Student: The target is an Rrf2 family transcriptional regulator from a candidate division WOR-3 bacterium: MVKISQKTRYAVRALIRLSTYGNEGTTLKQISFKENIPLKFLEQIFSALVKAGILESKRGAEGGYRLKKDLSEITLYEVMKALREDVKLARCFDFVKKECPLAEYCSVESFWKELQNKITKIFEETTLGRK

The starting design is a 67-residue minibinder: SMSLKEVVEKIKRMAEEDDYEDDEVDELQMIAAEFEEPHSENLDEILQLLENGKVKEAREKMEEYLN

A model of the two together, with the target as the first chain:
């Protein structure tokens, strides 16, 4: 089963909310309030997104953040990668691999690997904004 | 809510036993964010490894954090 973590769901919501403030962006507190995301958790998320080049922090004591590119140019995959999220099937795939260390299970591993690649491609093609 | 010690012990047990739910990781990530640095950043990294199923790496990072 594919699950999107709470951290990734909050990041997506926060980025979409941030986009509503235009090129000027807004403060972490404003987004935390509007999206009901704990401020410290949002701070961790945005720090990672800045390091990944998705956001930039604004200079000064007031702080704040703005998008470095349009939502239509930000993929779900790059958001997840910035948060160090792997695009993986549920841990049941890892459980099957633990049970099958022998070479005769190569076809089963290949099947799951192919499925994983298709899911990854979907995330790579999914943007936060419409064209 | 849970203290730093309680969170550290729970994460340590989760990694050692390789037995935890994704929802537990989600909850602990939010709790750990409230701690002072460097605890919040280190625990977030360990929890992220657990979220990704990288249990061995999570154990290694926990050992580094505790030392």
């Amino acid at each position: 089963m594919v699950k999107i973590s709470q951290k990734t769901r909050y990041a997506v919501r926060a980025l979409i909310r941030l986009s509503t403030y235009g090129n000027e962006g807004t403060t972490l507190k404003q987004i935390s309030f509007k999206e009901n995301i704990p401020l410290k958790f949002l701070e961790q998320i945005f720090s990672a997104l800045v390091k990944a080049g998705i956001l930039e922090s604004k200079r000064g004591a007031e702080g704040g953040y703005r998008l470095k590119k349009d939502l239509s140019e930000i993929t779900l995959y790059e958001v997840m990668k910035a948060l160090r999220e792997d695009v993986k099937l549920a841990r049941c795939f890892d459980f099957v691999k633990k049970e099958c260390p022998l070479a005769e299970y190569c076809s089963v591993e290949s099947f799951w690997k192919e499925l994983q690649n298709k899911i990854t491609k979907i995330f790579e093609e999914t943007t936060l904004g419409r064209k | 809510s849970m203290s730093l010690k309680e969170v550290v012990e729970k994460i340590k047990r989760m990694a050692e036993e390789d037995d935890y739910e994704d929802d537990e990781v989600d909850e602990l990530q939010m709790i750990a964010a409230e701690f002072e640095e460097p605890h919040s950043e280190n625990l977030d990294e360990i929890l992220q490894l657990l979220e990704n199923g990288k249990v061995k790496e999570a154990r290694e990072k926990m050992e580094e954090y505790l030392n």

Where do they meet?

Tutor: The binder's second helix lies against the target's Tyr10, Pro38, Lys40 and Phe41, and its third reaches the target loop from Arg84 to Asp86. Acidic binder residues pair with the target's Lys3, Lys7, Arg84 and Arg91. All structures and binding changes here are computed predictions, not observations. Each step makes replacements in the parent, the best design so far, and is compared with it.

Student: The binder's Asp44 forms a salt bridge with target Lys7. Does Asp44Gln cost us anything in binding?

Tutor: Yes, predicted binding drops, and the variant has no reliable placement. Glutamine can hydrogen bond, but Lys7 probably prefers a negative partner.

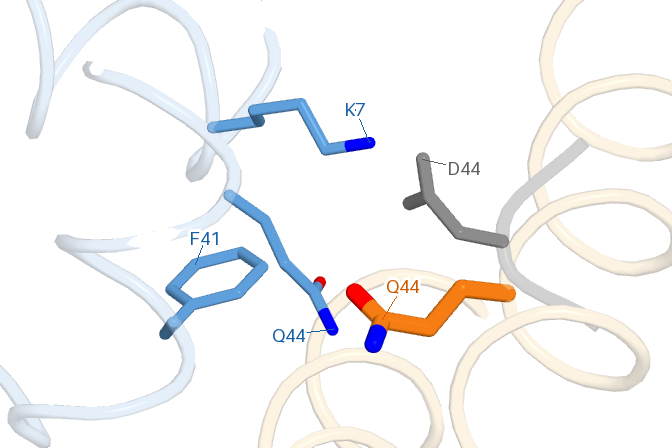
Asp44Gln is shown with the old side chain gray, the new one orange, and target Lys7, Phe41 and Gln44 blue. These views use one predicted model apiece and draw its polar contacts as dashes; the description keeps to bonds found in a majority of the models.

Student: Binder Asp22 touches target Lys3 and pairs with Arg91, Ala33 rests against target Lys40 and Phe41, and Leu50 has no steady contact. Is Asp22Trp + Ala33Glu + Leu50Asp favourable or unfavourable?

Tutor: Unfavourable in the prediction, with the docking left uncertain. A lost salt bridge, crowding near Phe41 or a charge disturbing the binder's fold could each contribute.

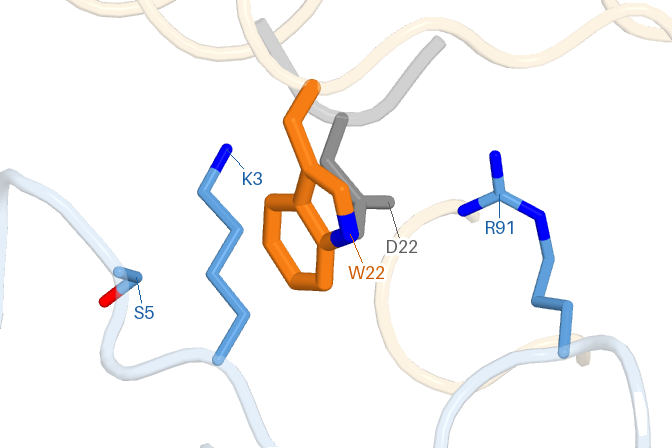
Asp22Trp is laid onto the parent's pose beside target Lys3, Ser5 and Arg91.

Student: Binder Tyr20 leans on target Arg91 and hydrogen bonds to it through the backbone, while Gly53 has no regular partner. Briefly, Tyr20Gln + Gly53Tyr and binding?

Tutor: The pair is predicted to impair it, and no clear arrangement emerges. Losing the ring against arginine may matter, as may losing a flexible loop glycine.

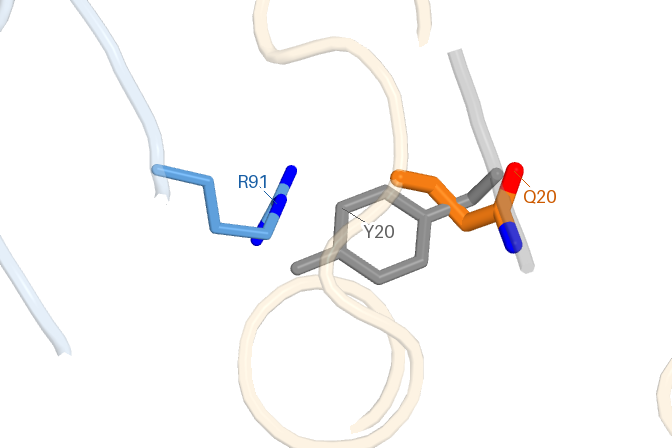
Tyr20Gln appears with target Arg91.

Student: Binder Gln48 hydrogen bonds to target Lys7 and Glu85 and touches Arg84, whereas Asp18 makes no lasting contact. Does Asp18Asn + Gln48Asn cost us anything?

Tutor: Yes, modelled binding weakens, and the new contacts are uncertain. Asparagine at 48 may be too short to reach both partners, though the charge removed at 18 could also count.

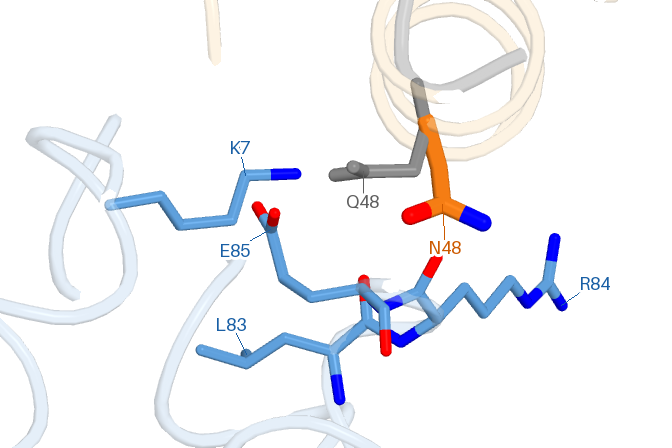
Gln48Asn is overlaid on the parent's pose with target Lys7, Leu83, Arg84 and Glu85.

Student: Is Asp22Trp + Gln48Leu + Gly53Gln favourable or unfavourable? It replaces both the aspartate beside target Lys3 and Arg91 and the glutamine linking target Lys7 and Glu85.

Tutor: Unfavourable, as computed, with no dependable complex. Tryptophan cannot keep the salt bridge, nor leucine the side-chain hydrogen bonds, but the three effects cannot be separated.

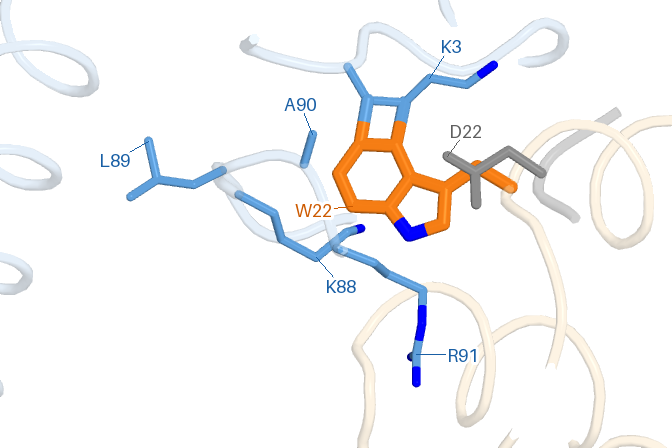
Asp22Trp is drawn with target Lys3, Lys88, Leu89, Ala90 and Arg91.

Student: Binder Asp26 pairs with target Lys3 and touches Gln6, and Glu45 pairs with target Arg84. What does Asp26His + Glu45Ala do to binding?

Tutor: It impairs predicted binding and leaves the binder's position unresolved. Removing two acids that face positive residues is a plausible cause.

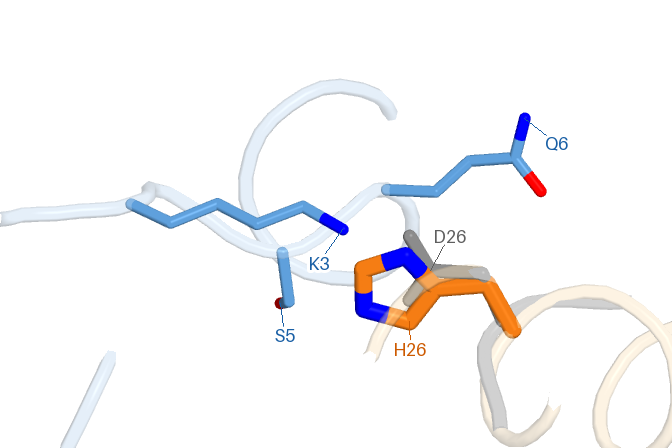
Asp26His is superimposed on the parent's pose near target Lys3, Ser5 and Gln6.

Student: Does Tyr20Leu alone, replacing the ring against target Arg91, cost us anything?

Tutor: Yes, binding is expected to fall, and no convincing fit is found. Hydrophobicity alone seems insufficient here; a flat ring may suit arginine better.

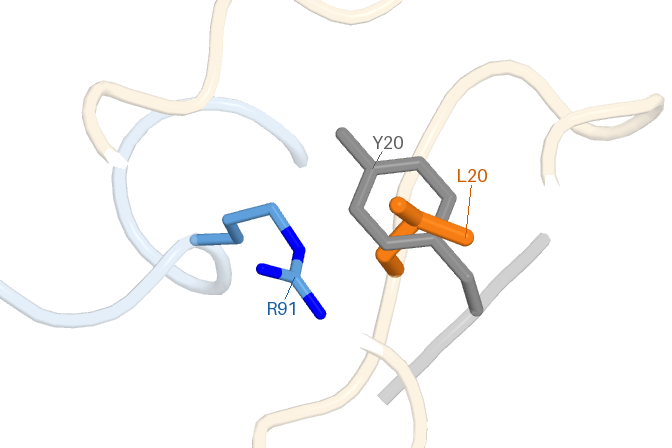
Tyr20Leu is placed on the parent's pose next to target Arg91.

Student: Is Asp18Ile + Asp44Arg favourable or unfavourable? Of these binder acids, only Asp44 has a steady partner, target Lys7.

Tutor: Unfavourable, by prediction. The new contacts cannot be trusted, but arginine at 44 would probably repel Lys7. The starting design remains the parent.

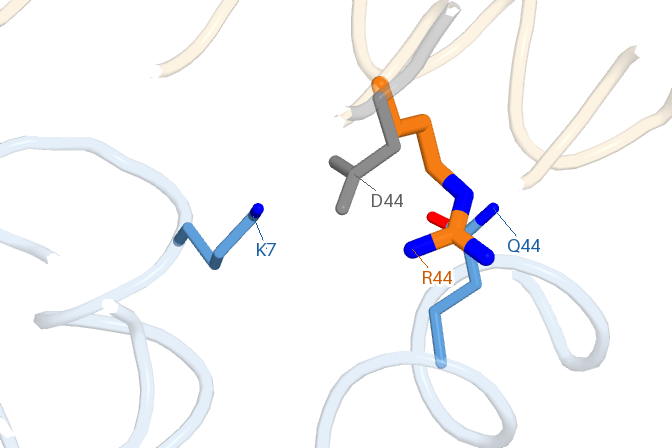
Asp44Arg is laid onto the parent's pose with target Lys7 and Gln44.

Student: Glu21 sits in a binder loop without steady target contact. Briefly, Glu21Leu and binding?

Tutor: It improves predicted binding, so this variant becomes the parent. Leucine has no steady partner either, so the contacts do not explain the gain.

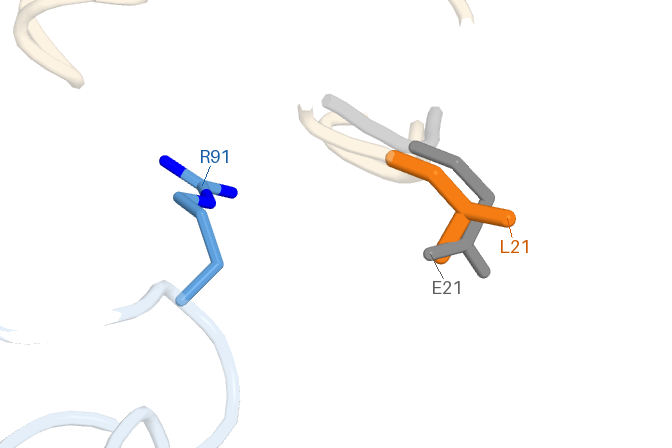
Glu21Leu is shown with target Arg91.

Student: Binder Gln29 touches target Phe41, and Met30 nestles among target Gln6, Tyr10, Pro38 and Phe41. Does Gln29Tyr + Met30Ala cost us anything?

Tutor: Yes, a great deal of predicted binding is lost, along with any well-defined placement. Alanine probably leaves that largely hydrophobic patch unfilled, although tyrosine might also crowd Phe41.

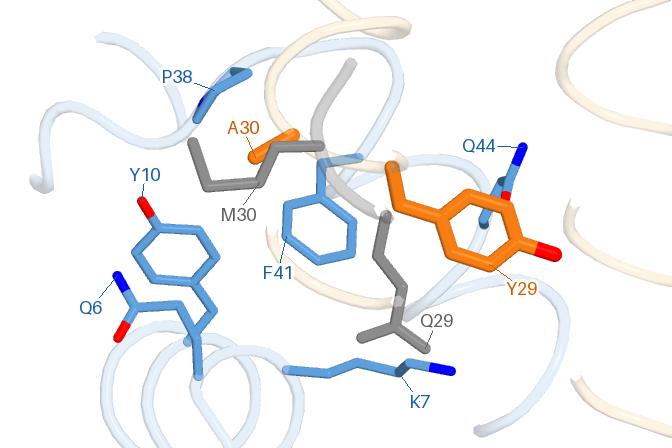
Met30Ala and Gln29Tyr appear with target Gln6, Lys7, Tyr10, Pro38, Phe41 and Gln44.

Student: In this parent, Asp22 simply rests against target Lys3. Is Asp22Asn favourable or unfavourable?

Tutor: Strongly unfavourable in the model, which cannot settle on a complex. Asparagine is nearly the same size, so the negative charge probably matters even without a steady salt bridge.

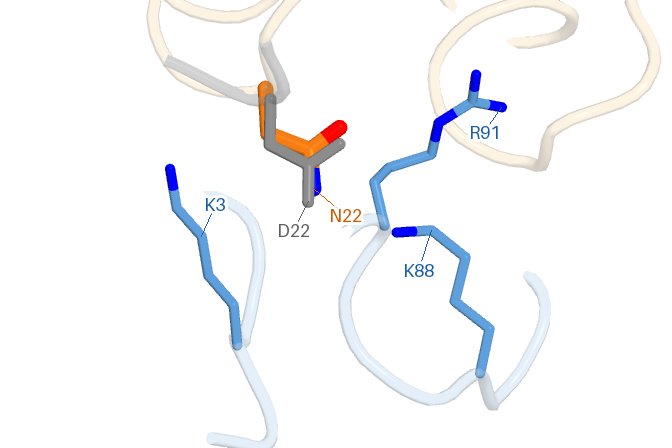
Asp22Asn is overlaid on the parent's pose beside target Lys3, Lys88 and Arg91.

Student: Glu27, in the binder's second helix, has no lasting target contact. What does Glu27Arg do to binding?

Tutor: It sharply impairs computed binding, and the docking becomes unreliable. No lost contact accounts for that.

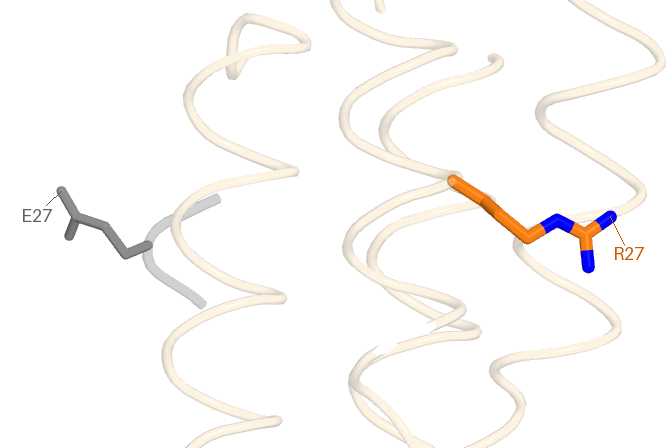
Glu27Arg is placed on the parent's pose, with no target residue close enough to draw.

Student: Binder Asp44 pairs with target Lys7 and touches the target's Gln44, while binder Lys54 pairs with target Asp86. Does Asp44Arg + Lys54Leu cost us anything?

Tutor: Yes, the predicted loss is large, with no trustworthy arrangement. Giving up both salt bridges is a likely reason, though their shares are unknown.

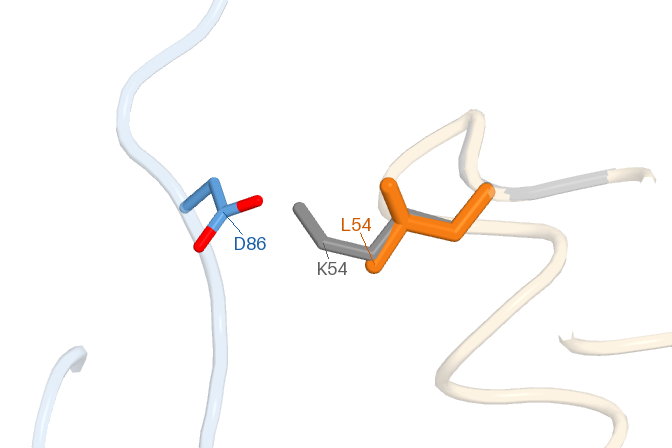
Lys54Leu is superimposed on the parent's pose near target Asp86.

Student: Binder Glu51 only grazes target Ser5, and Ile46 and Lys56 have no steady target partners. Is Ile46Ala + Glu51Trp + Lys56Glu favourable or unfavourable?

Tutor: Strongly favourable in the prediction, and all three pass into the parent. Trp51 lies against target Lys3, Ile4, Ser5 and Glu85, and hydrogen bonds to Glu85. Binder Asp22 takes over from Asp26 in the salt bridge to target Lys3. Target Arg84 gains a salt bridge from binder Glu41 and packing from Glu45, while binder Asn52 slips away from target Glu85.

The broad ring plausibly fills unused space while removing an acid near Glu85, but no variant isolates its contribution.

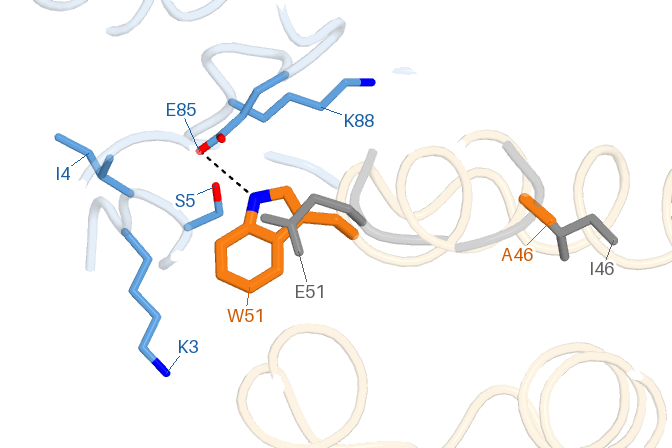
Glu51Trp and Ile46Ala are drawn with target Lys3, Ile4, Ser5, Glu85 and Lys88.

Student: Binder Asp44 now pairs with target Lys7 and Arg84 and still touches Gln44. Briefly, Asp44Glu and binding?

Tutor: It impairs modelled binding. Glutamate keeps those contacts, but the new links from binder Asp22 to target Lys3 and from Glu41 to target Arg84 disappear, as does Glu45's packing. The extra length may nudge the binder out of position, so charge alone seems insufficient.

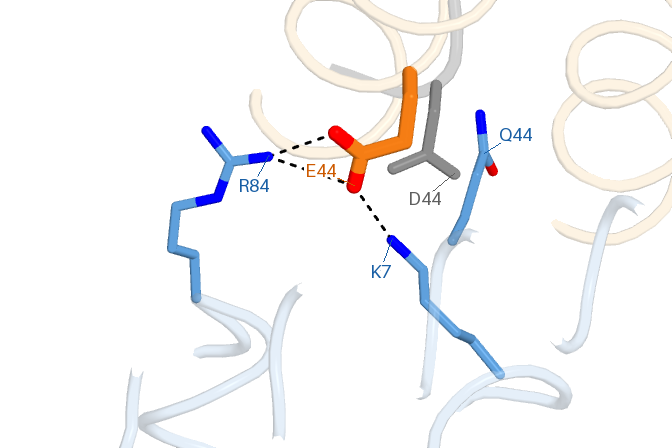
Asp44Glu appears with target Lys7, Gln44 and Arg84.

Student: Binder Asp26 touches target Gln6 and hydrogen bonds to its backbone. Does Asp26Glu cost us anything?

Tutor: Yes, predicted binding falls steeply. Glutamate retains those contacts and adds a hydrogen bond through its own backbone, but binder Trp51 loses its contact with target Ile4 and its hydrogen bond to Glu85. Accommodating the longer acid may unseat the tryptophan.

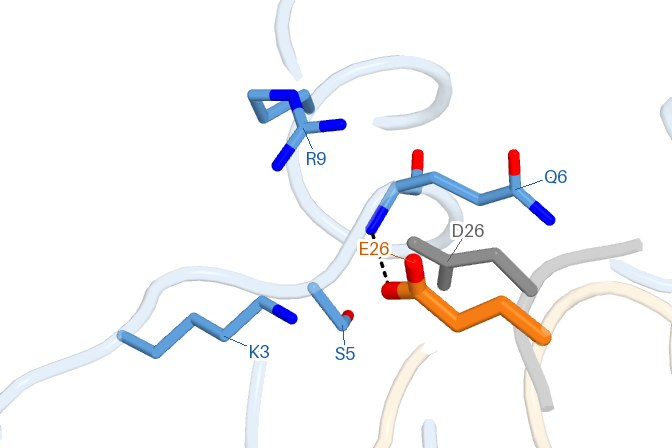
Asp26Glu is shown with target Lys3, Ser5, Gln6 and Arg9.

Student: Neither Leu21 nor Glu27 of the binder steadily touches the target. Is Leu21Glu + Glu27Arg favourable or unfavourable?

Tutor: Favourable, as computed, and both are kept. Neither new residue has a steady partner, but binder Asp18 gains a salt bridge to target Lys98, while Asp44 loses its bridge to target Arg84. This pair undoes an earlier gain and includes a replacement that did badly alone. Their effects seem to depend on the surrounding sequence, and the contacts do not say why.

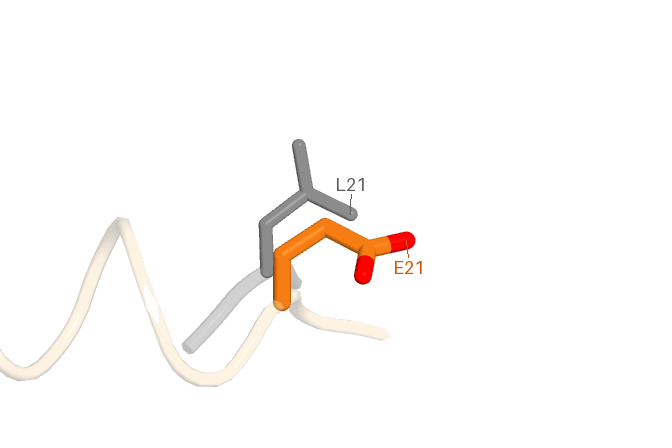
Leu21Glu is shown with no target residue near enough to draw.

Student: Which design comes out best overall?

Tutor: That one, with Glu27Arg + Ile46Ala + Glu51Trp + Lys56Glu relative to the start. Its interface is confidently modelled, and its predicted binding is far better than the starting design's: SMSLKEVVEKIKRMAEEDDYEDDEVDRLQMIAAEFEEPHSENLDEALQLLWNGKVEEAREKMEEYLN

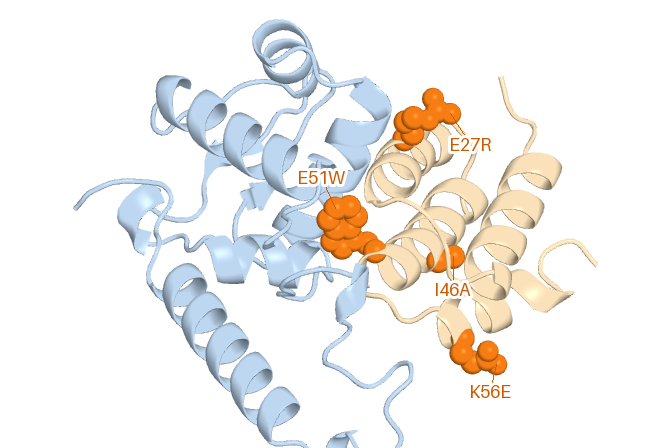
The whole final complex shows the target in pale blue, the binder in pale orange, and side chains that differ from the start as orange spheres.

Student: What does this target want from a binder?

Tutor: The predictions favor short acids at binder positions 22, 26 and 44, facing target Lys3, Gln6 and Lys7 respectively. They also favor tyrosine over leucine at 20, against target Arg91.

Evidence from combined replacements is less direct, but supports methionine at 30 against target Tyr10, Pro38 and Phe41, and tryptophan at 51 between the target's Lys3 to Ser5 stretch and Glu85. It likewise supports glutamine at 48 reaching target Lys7, an acid at 45 for target Arg84, and lysine at 54 for target Asp86.

The predictions argue against neutralising 22 or 44, putting a positive charge at 44, or lengthening the aspartates at 26 and 44. On this target, an acid appears to need a suitable reach as well as its charge.